Substitutions in a nanobody against a bacterial RidA family protein

Target, a bacterial RidA family protein: MQRVQSGRPLEKQIGFSRVVVAGDLVAVSGCAPTNPDGSSAGGDDPYEQARACLEVIKTALETAGAGLEDVYRTRMYILRAGDSKAVGRAHAEYFAGHPPASTMIVVKELLRPEWLVEIEADARVNLR

Starting nanobody (VHH): EVQLVESGGGLVQPGGSLRLSCAASGFTSSVNAMGWFRQAPGQEREFVALIIISFGYTDYSDSARGRFTISRDNAKNTVYLQMNSLKPEDTGVYFCAAGEGILKIRFGERLYWGQGTQVTVSS

The site takes in the target's N-terminal strand at Gln2 and Val4, a helix end and adjoining loop from Glu62 to Gly65, and a hydrophobic patch of Val21, Val125 and Leu127. Both chains are numbered sequentially, with no antibody scheme.

In the binder's CDR1, Asn32 hydrogen-bonds to the backbone of target Glu62. In CDR2, Ile52 rests on target Thr63, Phe55 on Val4 and Thr63, and Tyr57 on Gln2 and Val4. In CDR3, Ile102, Leu103 and Lys104 hydrogen-bond to the target backbone at Thr63, Ala64 and Gly65 respectively. Leu103 also covers the hydrophobic patch, and binder Phe107 lies against target Leu127.

All structures and binding changes here are computed from predicted interfaces, and none is measured. Each mutant is made from, and compared with, the best design so far, called the parent.

On the matter of Y57S, predicted binding suffers. The binder's Tyr57 spreads its ring over target Gln2 and Val4, whereas the serine mutant cannot be placed on the target with confidence. Serine keeps a hydroxyl but offers little nonpolar surface, so loss of the ring is the likely cost.

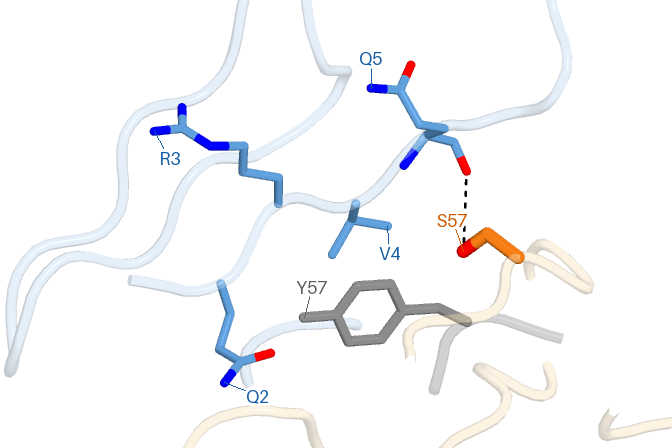
Y57S beside target Gln2, Arg3, Val4 and Gln5, with the old side chain in gray, the new one in orange and target residues in blue. Dashes in these pictures mark polar contacts in a single prediction; the description keeps to bonds found in a majority of the models.

The Y57V variant is predicted to bind the target worse. Valine is hydrophobic, but it is short and probably cannot span target Gln2 and Val4 as tyrosine does. No reliable bound structure emerges to check this against, and the parent keeps Tyr57.

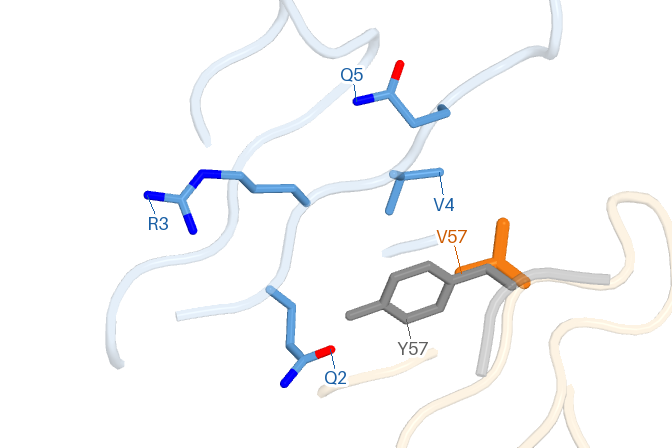
Y57V with target Gln2, Arg3, Val4 and Gln5.

For E109L, the direction of predicted binding is steeply upward. Glu109 in the binder's CDR3 only grazes target Leu127, while the new leucine packs against it. Replacing a carboxylate with hydrocarbon beside a nonpolar residue plausibly extends the buried hydrophobic surface. This mutant becomes the parent.

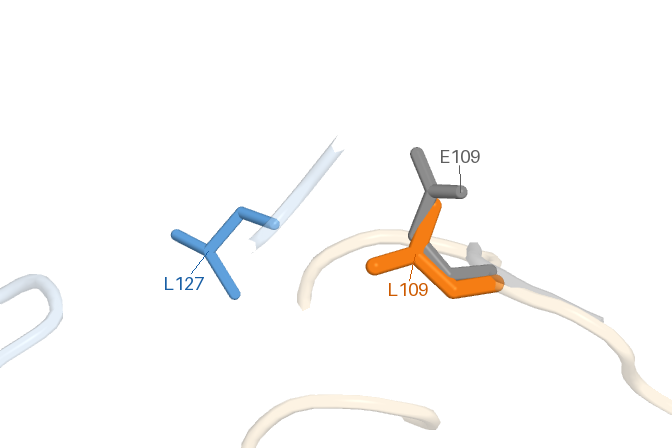
E109L next to target Leu127.

Swap in I102W and the nanobody is expected to end up a much weaker binder. In the parent, Ile102 fits against target Gln2 and Ala64, and its main chain hydrogen-bonds to that of Thr63. The tryptophan mutant has no dependable pose. The indole may be too bulky to let CDR3 come close enough for that bond, and Ile102 stays.

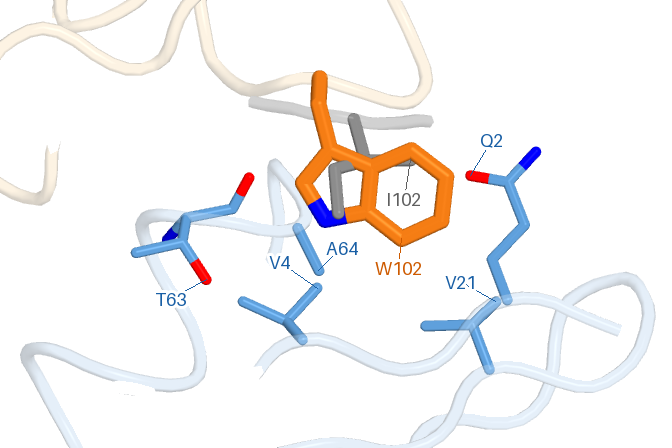
I102W among target Gln2, Val4, Val21, Thr63 and Ala64.

With L103F, modelled binding suffers badly. The binder's Leu103 nestles among target Val21, Val125 and Leu127 and shares a backbone hydrogen bond with Ala64. With phenylalanine, the placement of the binder becomes uncertain. Both residues are hydrophobic, so the trouble is probably the size and flat shape of the ring. The parent is unchanged.

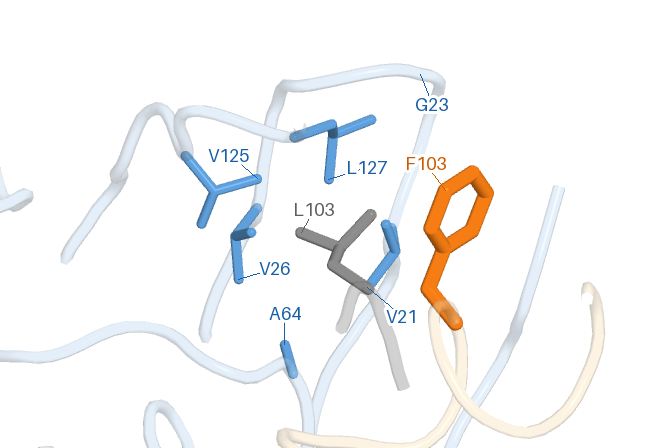
L103F with target Val21, Gly23, Val26, Ala64, Val125 and Leu127.

The Y57D variant binds the target far worse, by prediction. The ring that covers target Gln2 and Val4 gives way to a short, charged side chain, and no trustworthy complex results. Aspartate would supply little packing and be costly to strip of water beside a valine. The substitution is dropped.

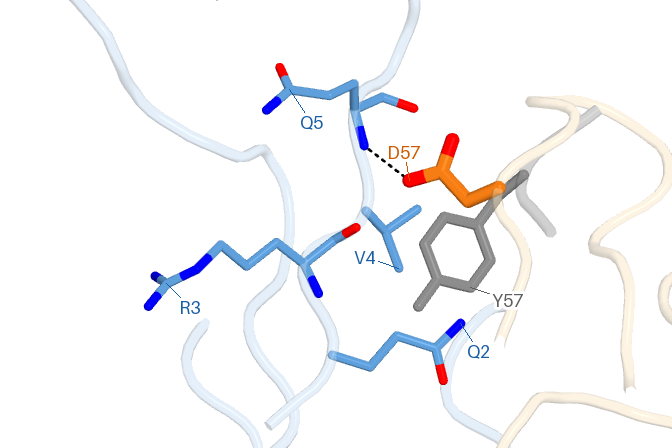
Y57D near target Gln2, Arg3, Val4 and Gln5.

For F107H, computed binding moves upward. Phe107 in CDR3 leans on target Leu127, and histidine does the same, so the contacts do not explain the gain. A smaller, more polar ring might suit the surroundings better, but that is conjecture. The parent is now E109L+F107H.

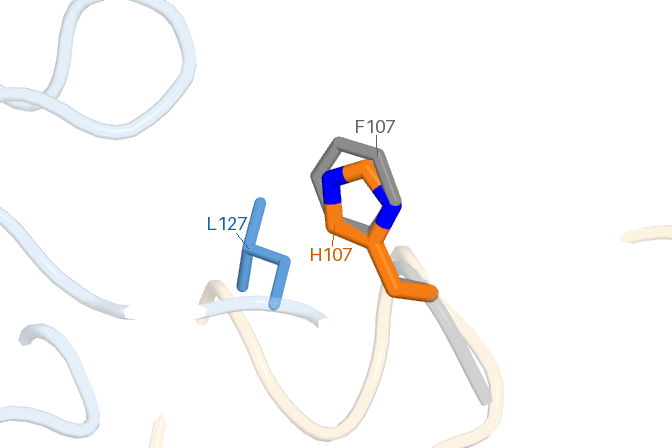
F107H beside target Leu127.

Swap in Y57T and the result is a far weaker binder in the model. Threonine still meets target Val4 but gives up Gln2. The binder's Asp59 picks up packing against Gln2, which apparently does not compensate. A small branched residue seems able to do only part of the ring's job, and Tyr57 is retained.

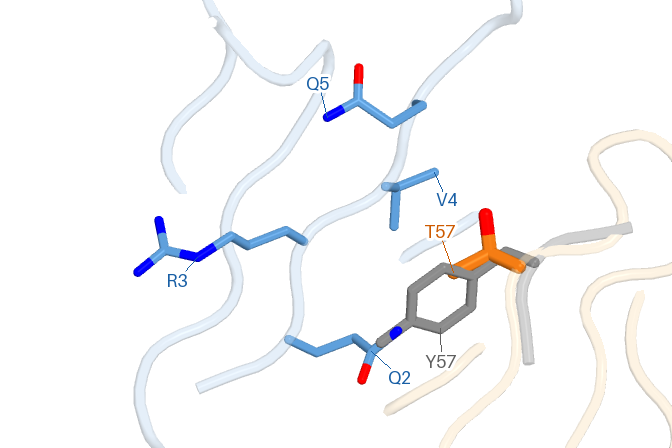
Y57T alongside target Gln2, Arg3, Val4 and Gln5.

As for Y57F, predicted binding is essentially unaffected. Phenylalanine covers target Gln2 and Val4 as tyrosine does, and binder Ile102 gains a contact with target Thr63. Set beside the other mutants at position 57, this suggests that the ring matters and the hydroxyl adds little. With no clear gain, the parent keeps tyrosine.

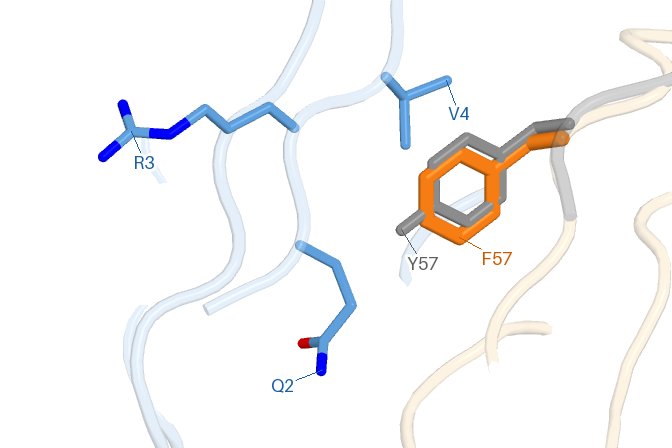
Y57F with target Gln2, Arg3 and Val4.

The G101H variant is expected to bind the target much worse. Gly101 in CDR3 skims the target from Glu62 to Gly65, and the histidine mutant finds no convincing position. A side chain here could collide with the helix end, or the loop may need a backbone shape that glycine adopts most easily. Gly101 stays.

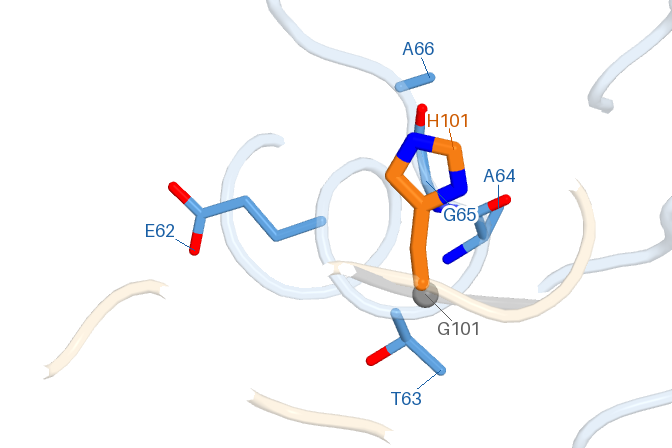
G101H laid onto the parent's pose, with target Glu62, Thr63, Ala64, Gly65 and Ala66.

For D59P, the predicted direction is sharply downward. In the current parent, Asp59 of CDR2 hydrogen-bonds to target Gln2. Proline's side chain cannot make that bond, and it may also distort the binder's backbone. The mutant's structure is too uncertain to separate these effects, and it is not carried forward.

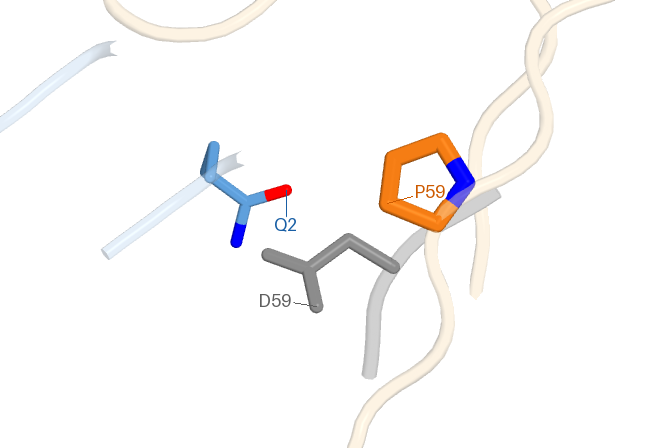
D59P beside target Gln2.

Swap in F55I and the nanobody ends up a stronger predicted binder. Phe55 in CDR2 presses on target Val4 and Thr63, whereas isoleucine only brushes Val4, Gln5 and Thr63. Lighter contact does not by itself account for a gain, though the smaller residue may let its neighbours settle more comfortably. The parent becomes E109L+F107H+F55I.

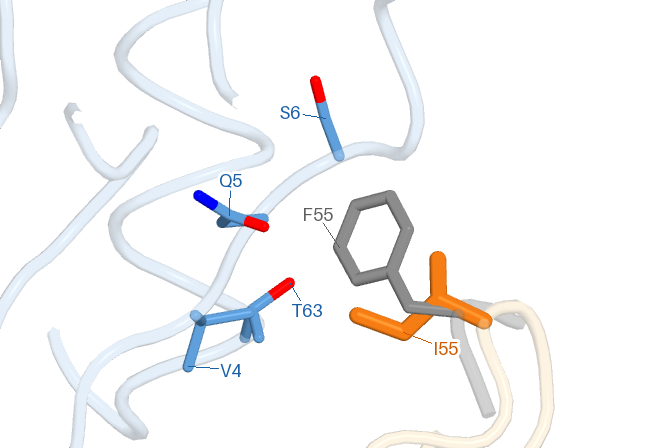
F55I with target Val4, Gln5, Ser6 and Thr63.

On the matter of Y57I, computed binding suffers heavily. Isoleucine holds on to target Val4 but no longer packs against Gln2. The backbone of binder Thr58 gains a hydrogen bond to Gln2, while the bond from binder Asp59 is lost. As with threonine, a branched side chain seems a poor stand-in for a flat ring, and the parent stands.

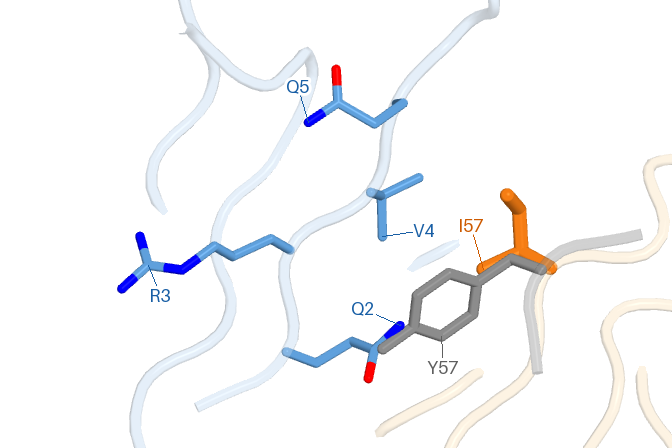
Y57I near target Gln2, Arg3, Val4 and Gln5.

The D59F variant is predicted to bind the target far worse. Phenylalanine cannot reproduce the hydrogen bond from binder Asp59 to target Gln2, and the model settles on no firm arrangement. Proline lacks the same ability, which points to the polar contact as a shared cause, although bulk may add to the cost here. Asp59 is kept.

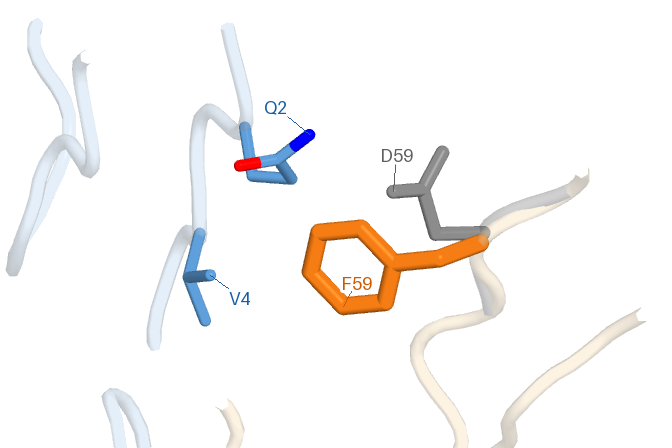
D59F laid onto the parent's pose, with target Gln2 and Val4.

For G101I, modelled binding heads far downward. The binder's glycine lightly touches target Glu62, Thr63, Ala64 and Gly65, and the isoleucine mutant cannot be reliably positioned. Isoleucine and histidine differ in chemistry yet fare alike, suggesting a limit set by space or backbone geometry. The parent keeps Gly101.

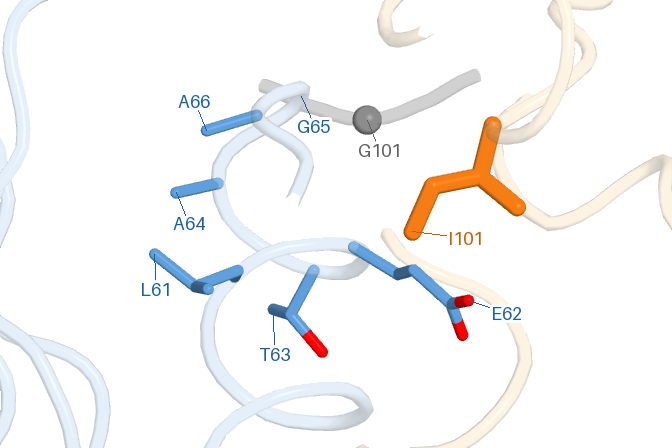
G101I laid onto the parent's pose, with target Leu61, Glu62, Thr63, Ala64, Gly65 and Ala66.

The best design overall is F55I+F107H+E109L. It is predicted to bind far better than the starting nanobody, and its interface is modelled with confidence.

Final sequence: EVQLVESGGGLVQPGGSLRLSCAASGFTSSVNAMGWFRQAPGQEREFVALIIISIGYTDYSDSARGRFTISRDNAKNTVYLQMNSLKPEDTGVYFCAAGEGILKIRHGLRLYWGQGTQVTVSS

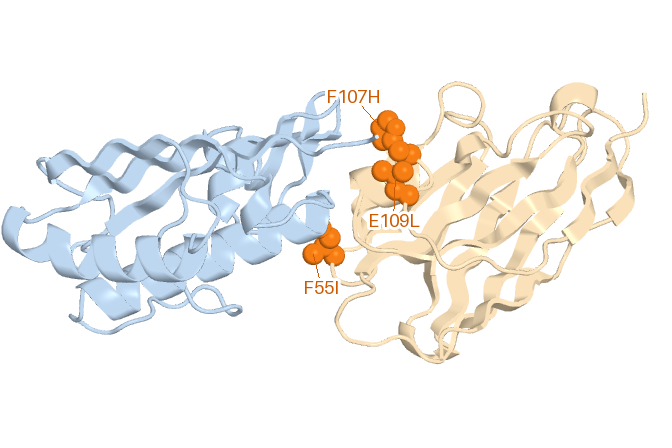
The whole final complex, with the target in pale blue, the binder in pale orange and the side chains changed by F55I+F107H+E109L as orange spheres.

Against this target, the predictions favor a CDR3 that runs closely along the helix end, with binder Ile102, Leu103 and Lys104 hydrogen-bonded to the target backbone from Thr63 to Gly65. This stretch does best with glycine at 101 and medium-sized aliphatic residues at 102 and 103, the last covering target Val21, Val125 and Leu127. Beside target Leu127, leucine at binder position 109 is strongly preferred to glutamate, and histidine at 107 is preferred to phenylalanine.

Along the target's N-terminal strand, the predictions favor tyrosine or phenylalanine at binder position 57 to span Gln2 and Val4, aspartate at 59 to hydrogen-bond to Gln2, and isoleucine over phenylalanine at 55. Binder Asn32, Ile52 and Lys104 also take part in the interface, but their alternatives are untested. The binder changes to avoid are small or branched residues in place of the ring at 57, proline or phenylalanine at 59, bulky side chains at 101, and large aromatics at 102 or 103.